Engineer: The target is a DUF493 domain-containing protein from unclassified Lentisphaerota, possibly just one domain of it: MDSELMQFPVQWHGRLLMHAEAADVEAAVKRIYIVLGLVDGATITPGRKSSSARYVTWQVSAVVPDLATLRQLFTMLESLPGLKMLI

The starting binder is a nanobody: QVQLVESGGGLVQAGGSLRLSCAVSGRTFSIYNMGWFRQAPGKEREFVAGINWGTGKTYVADSAKGRFTISRDNAKNSVYLQMDSLKPEDTALYYCAAMALRFDPERKTISLDEYWGQGTQVTVSS

Predicted structure:
Amino acid sequence: MDSELMQFPVQWHGRLLMHAEAADVEAAVKRIYIVLGLVDGATITPGRKSSSARYVTWQVSAVVPDLATLRQLFTMLESLPGLKMLI
Amino acid sequence: QVQLVESGGGLVQAGGSLRLSCAVSGRTFSIYNMGWFRQAPGKEREFVAGINWGTGKTYVADSAKGRFTISRDNAKNSVYLQMDSLKPEDTALYYCAAMALRFDPERKTISLDEYWGQGTQVTVSS
Repeated sequence: MDSELMQFPVQWHGRLLMHAEAADVEAAVKRIYIVLGLVDGATITPGRKSSSARYVTWQVSAVVPDLATLRQLFTMLESLPGLKMLI
Repeated sequence: QVQLVESGGGLVQAGGSLRLSCAVSGRTFSIYNMGWFRQAPGKEREFVAGINWGTGKTYVADSAKGRFTISRDNAKNSVYLQMDSLKPEDTALYYCAAMALRFDPERKTISLDEYWGQGTQVTVSS
């Protein structure tokens, strides 16, 4: 990521590919937002149900103040129980 | 832009092995993670395995645990799926996918753009 060209704050949009049986995904993501100070403007929308029995996607968005916080957000999201991939 | 080309599919007997390869080209510096997905006829595409490009951390679907291993070779810009102990239910079209960071300076947004290969067929006979 070329940090010299990026101007913060920046709006991040992403999706969490979660195991279908992952519990408390919304609460866990909101806790991450609180820890990182991202509560203003941060969202998680309940995942679209797919006919696949294996995973559910959750839509997430946050206004991120700097590159270090963005990297930490990704690290913490990837550590969620049941996460398969950020997409 | 990222381009992905899968290879290594084929016909194999149950209990056998195959190694799938995904060659990556284009703006590879922006890749955040990569994965393998598969789609059997009449079914939705499903996650098989993923790898974080920077850290090398891997994820494997429950149906593939202990049997499939995802790996990368950064020098060759390639990702591999080693598939062992294959079962007929593993029969599917296998897709390589890359999730690449994109910064939109007009909107001041960051997202992950999805790139997909054309797929390689794996057929497991009983």

Where does it sit?

Analyst: Its CDR3 pairs backbone to backbone with the target's strand at Gln11 and His13. CDR1 and CDR2 meet the target's helix at Phe74 and Glu78, and framework residues help cover its strand around Lys84 and Met85. Numbering is sequential along each chain, with no antibody scheme. All structures and effects here are computed, not measured.

Engineer: What does F103Y do in CDR3?

Analyst: It is predicted to strengthen binding and becomes the baseline. Phe103 lies against the target's Met6 and Val10. Tyr103 lies against Leu5 and Met6 and hydrogen-bonds to the backbone of Gln7, so the gain plausibly comes from a hydroxyl finding a partner while the ring stays packed.

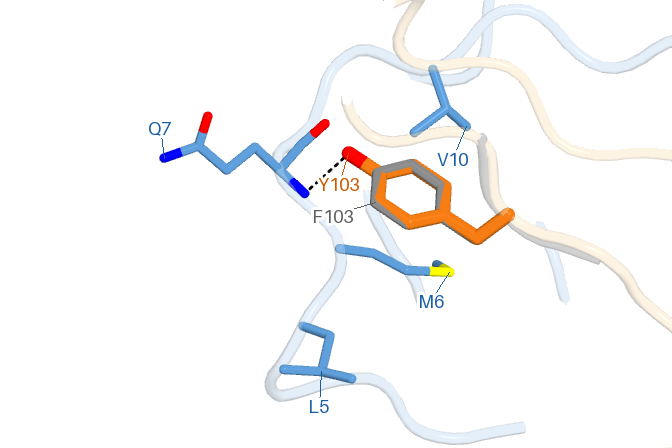
F103Y near target Leu5, Met6, Gln7 and Val10, with the old side chain gray, the new one orange and target residues blue. In every panel, a dashed line is a polar contact in that particular model; the text goes by what most predictions agree on, which may be fewer bonds.

Engineer: And Y32K in CDR1 with Y103L?

Analyst: The pair is predicted to weaken binding greatly, leaving no reliable pose. Tyr32 normally contacts the target's Phe74, Glu78 and Leu86 and hydrogen-bonds to Glu78. Both it and Tyr103 lose their rings, so neither swap can be singled out.

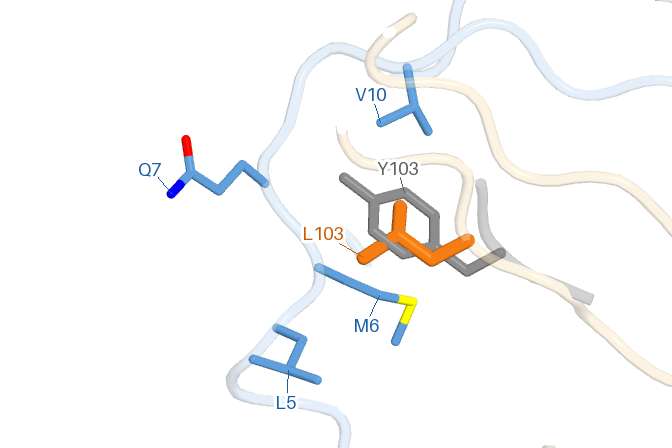
Y103L beside target Leu5, Met6, Gln7 and Val10.

Engineer: What about L112F in CDR3?

Analyst: This swap is predicted to strengthen binding and joins the baseline. Leu112 touches the target's Leu86 and Ile87; Phe112 keeps both and reaches Trp12 and Phe74. The larger ring probably fills this hydrophobic space better.

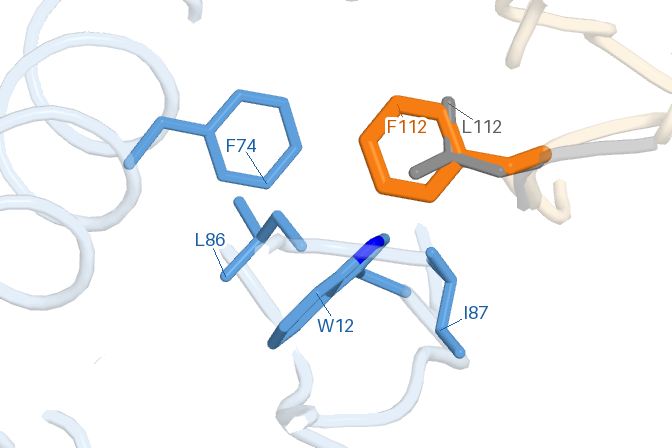
L112F among target Trp12, Phe74, Leu86 and Ile87.

Engineer: Does E114R in CDR3 change anything?

Analyst: Predicted binding stays about level, so the baseline stands. Glu114's salt bridge with the target's Arg15 gives way to two neighboring positive charges, which suggests the bridge contributes little.

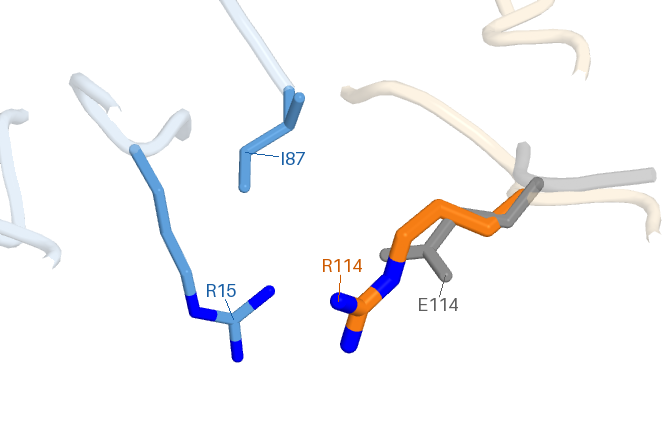
E114R near target Arg15 and Ile87.

Engineer: How does F112V fare?

Analyst: It is predicted to weaken binding, so Phe112 stays. Valine retains only the target's Ile87, losing Trp12, Phe74 and Leu86. The binder's Tyr32 also leaves Phe74 and Glu78, so underfilling this space may unsettle a neighbor.

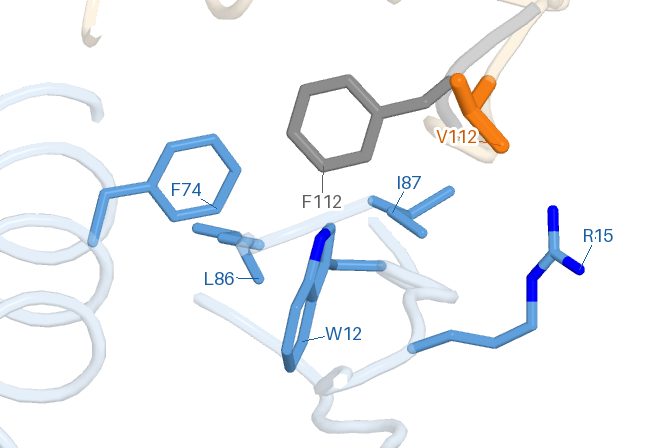
F112V with target Trp12, Arg15, Phe74, Leu86 and Ile87.

Engineer: And L101I in CDR3?

Analyst: Little change in binding is predicted, and the baseline holds. Leu101 touches the target's Met1 and Phe74, while isoleucine touches only Met1. That Phe74 contact appears dispensable.

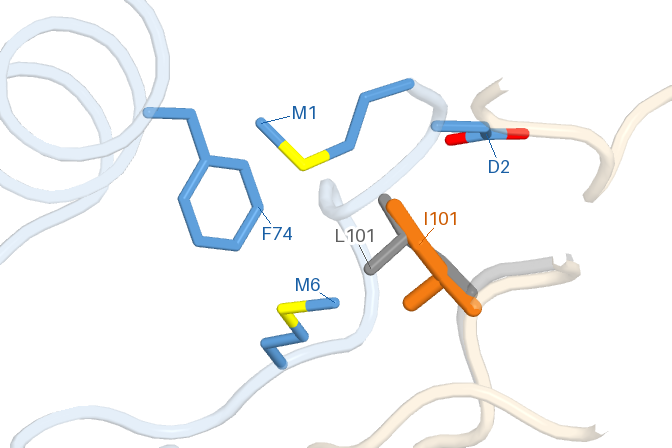
L101I near target Met1, Asp2, Met6 and Phe74.

Engineer: What if L101I and E114R come together?

Analyst: Predicted binding is again about the same, and neither is kept. Ile101 misses the target's Phe74 and Arg114 sits near Arg15, much as each does alone.

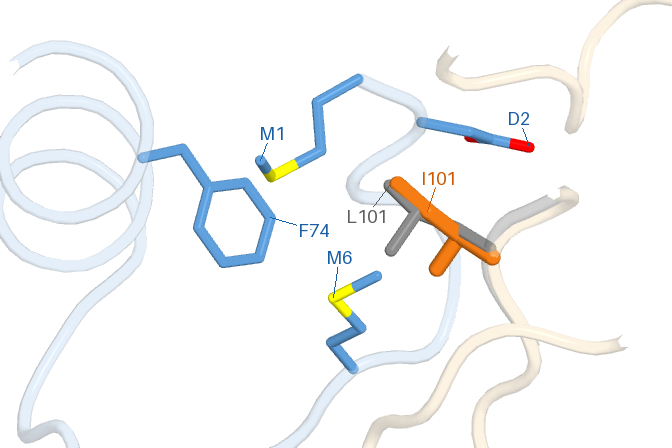
L101I in the double variant, with target Met1, Asp2, Met6 and Phe74.

Engineer: What happens with Y32L?

Analyst: It is predicted to weaken binding sharply and is dropped. The pose shifts, with Leu32 meeting the target's Arg71 and Phe74 but no longer Glu78 or Leu86. The binder's Asn33 also loses its hold on Met85 and Leu86. Hydrophobicity alone seems insufficient at position 32.

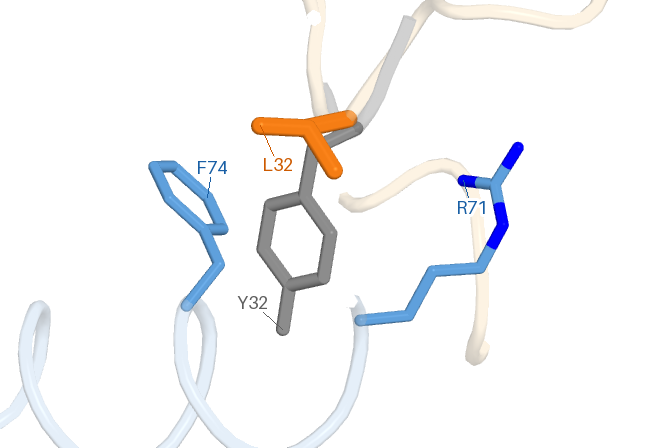
Y32L near target Arg71 and Phe74, with the old binder laid onto the new pose.

Engineer: And Y32F?

Analyst: Binding is predicted to be about unchanged, and Tyr32 stays. Phenylalanine loses the hydrogen bond to the target's Glu78 but still rests against Phe74, Glu78 and Leu86. Set beside leucine, this suggests the ring matters far more than the hydroxyl.

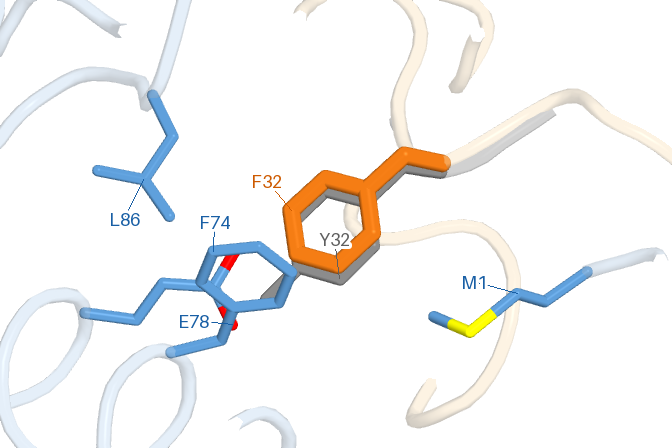
Y32F with target Met1, Phe74, Glu78 and Leu86.

Engineer: What does Y59D do in CDR2?

Analyst: It leaves predicted binding much the same and is not kept. Tyr59 contacts the target's Leu83 and Lys84 and hydrogen-bonds to the Glu78 backbone. Aspartate keeps only Lys84, now with a salt bridge, which may offset the losses.

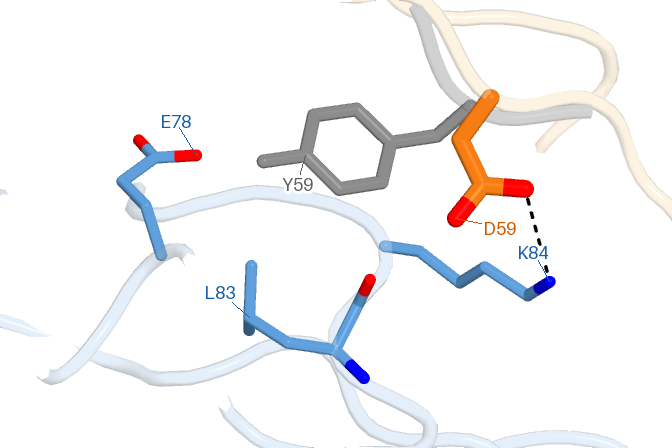
Y59D near target Glu78, Leu83 and Lys84.

Engineer: How about Y59I with I110V in CDR3?

Analyst: Together they are predicted to strengthen binding, and both enter the baseline. Ile59 touches only the target's Lys84, giving up tyrosine's other contacts. Val110, like isoleucine, nestles against Met6, Val10 and Trp12 and keeps the backbone hydrogen bonds with Gln11 and His13. These contacts don't explain the gain, and neither swap can take the credit alone.

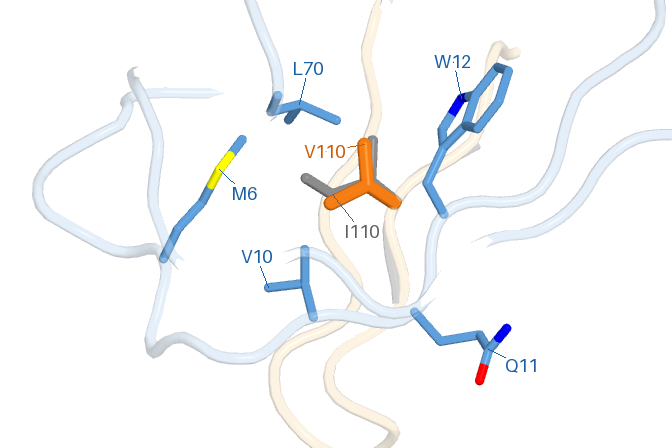
I110V among target Met6, Val10, Gln11, Trp12 and Leu70.

Engineer: And L101Y with V110Q?

Analyst: This variant is predicted to weaken binding severely, with no dependable pose. Tyrosine adds bulk where Leu101 meets the target's Phe74, and glutamine brings a polar group to Val110's hydrophobic surroundings. Either could be responsible, and neither is kept.

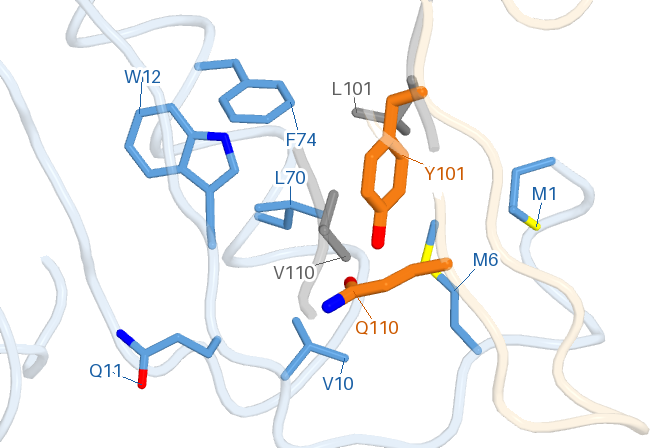
V110Q and L101Y laid onto the earlier pose, near target Met6, Val10, Trp12 and Phe74.

Engineer: What about N52R in CDR2?

Analyst: No real change in binding is predicted, so Asn52 stays. Its hydrogen bond to the target's Glu78 becomes a salt bridge, and either kind of pairing seems to serve.

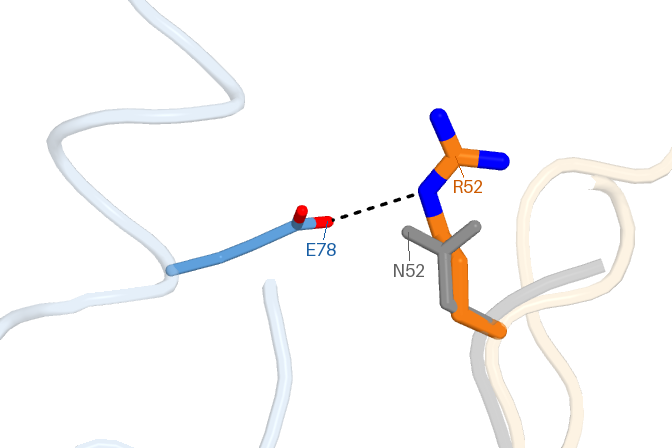
N52R beside target Glu78.

Engineer: And R27P in CDR1?

Analyst: Predicted binding hardly moves, and the baseline stands. Neither arginine nor proline makes lasting contact with the target here.

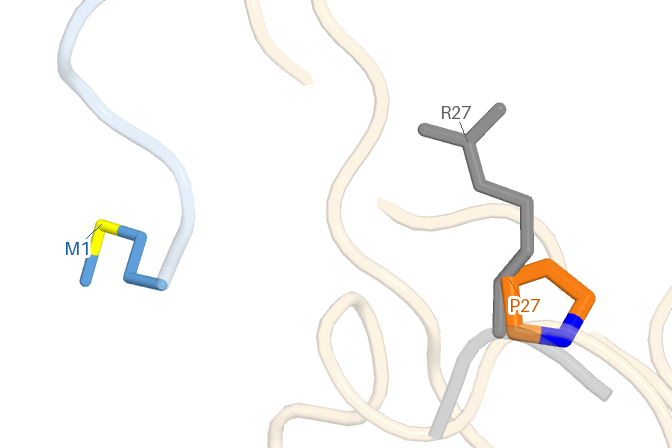
R27P with target Met1.

Engineer: What do L101M and R102H do in CDR3?

Analyst: They leave predicted binding about level and are not kept. In this baseline Leu101 touches only the target's Phe74; methionine adds Met1 and Met6 without evident benefit. Position 102 has no consistent contact as either residue.

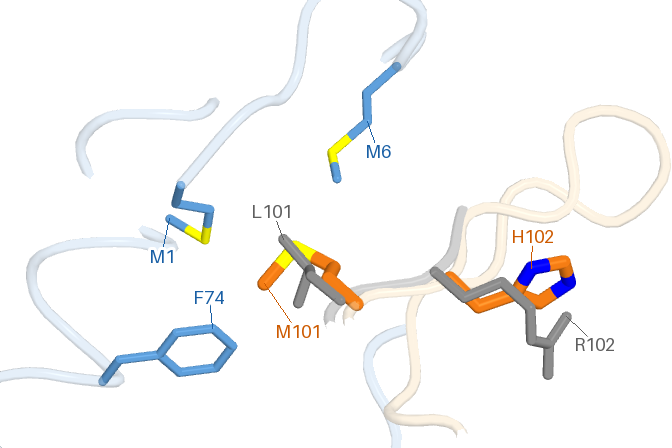
L101M and R102H with target Met1, Met6 and Phe74.

Engineer: How does E114D fare?

Analyst: Binding is predicted to stay similar, and Glu114 remains. The shorter aspartate loses the salt bridge to the target's Arg15. As with E114R, the bridge looks optional.

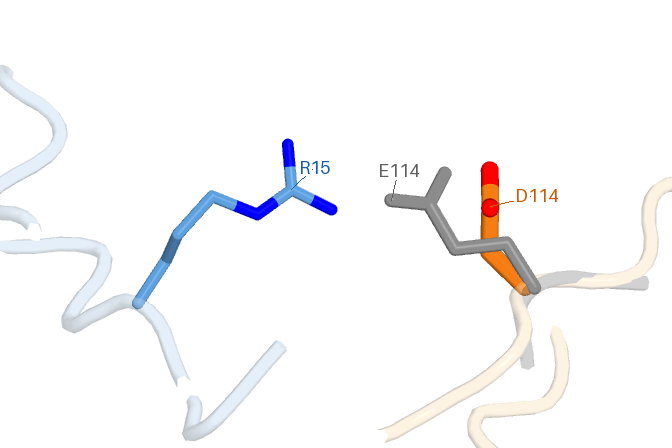
E114D near target Arg15.

Engineer: And V110R?

Analyst: It is predicted to weaken binding drastically, with no trustworthy pose, so Val110 stays. A long, charged side chain probably cannot fit against the target's Met6, Val10 and Trp12 while the backbone stays paired. That also makes glutamine a plausible culprit in the variant with L101Y.

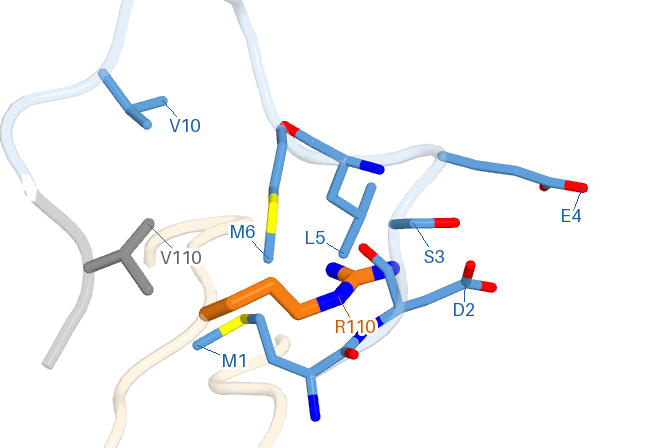
V110R laid onto the earlier pose, near target Met1 through Met6 and Val10.

Engineer: What about S30G in CDR1 with F112Y?

Analyst: The pair is predicted to weaken binding greatly and is dropped. Position 30 only grazes the target's Met1 either way. Tyr112 keeps Ile87 but leaves Phe74 and Leu86 for Gly14 and Arg15, hydrogen-bonding to Arg15. The binder's Tyr32 loses Phe74 and Glu78, as with F112V. The hydroxyl may suit the hydrophobic space poorly, though glycine's added flexibility cannot be ruled out.

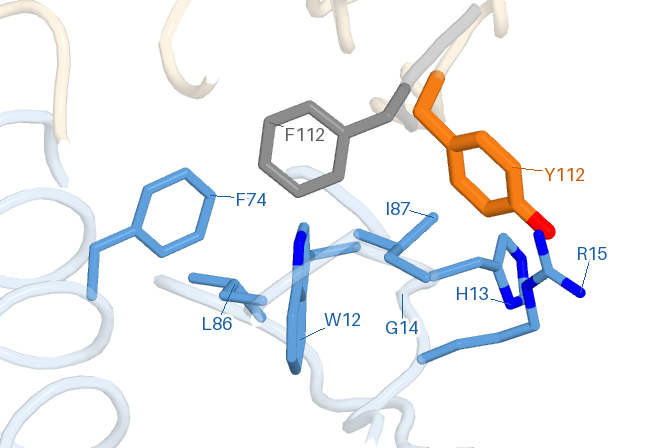
F112Y with target Trp12, Gly14, Arg15, Phe74, Leu86 and Ile87.

Engineer: Which design comes out best?

Analyst: The baseline carrying Y59I, F103Y, I110V and L112F. It is predicted to bind far more strongly than the start, with a confidently modelled interface: QVQLVESGGGLVQAGGSLRLSCAVSGRTFSIYNMGWFRQAPGKEREFVAGINWGTGKTIVADSAKGRFTISRDNAKNSVYLQMDSLKPEDTALYYCAAMALRYDPERKTVSFDEYWGQGTQVTVSS

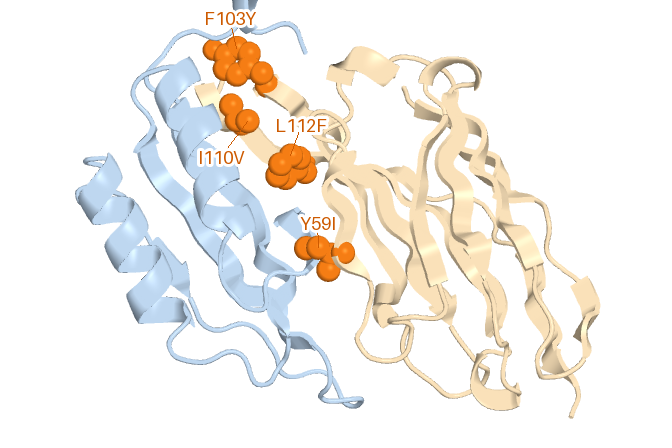
The final complex, with the target pale blue, the binder pale orange and side chains that differ from the start as orange spheres.

Engineer: So what does this target want from a binder?

Analyst: The predictions favor well-fitted hydrophobic side chains beside a CDR3 backbone paired with the target's Gln11 and His13. Binder position 110 suits valine or isoleucine against Met6, Val10 and Trp12. Position 112 suits phenylalanine against Phe74, Leu86 and Ile87. Position 32 needs an aromatic ring against Phe74, Glu78 and Leu86, and tyrosine at 103 adds a hydrogen bond to the Gln7 backbone.

Binder positions 27, 52, 59 and 114 look more forgiving, as does 101 among leucine, isoleucine and methionine, and the salt bridges changed here bring no clear predicted advantage. The predictions argue against losing the ring at 32, shrinking 112 or putting arginine at 110. Less certainly, since they appear only in paired swaps, glutamine at 110 and tyrosine at 112 are also best avoided.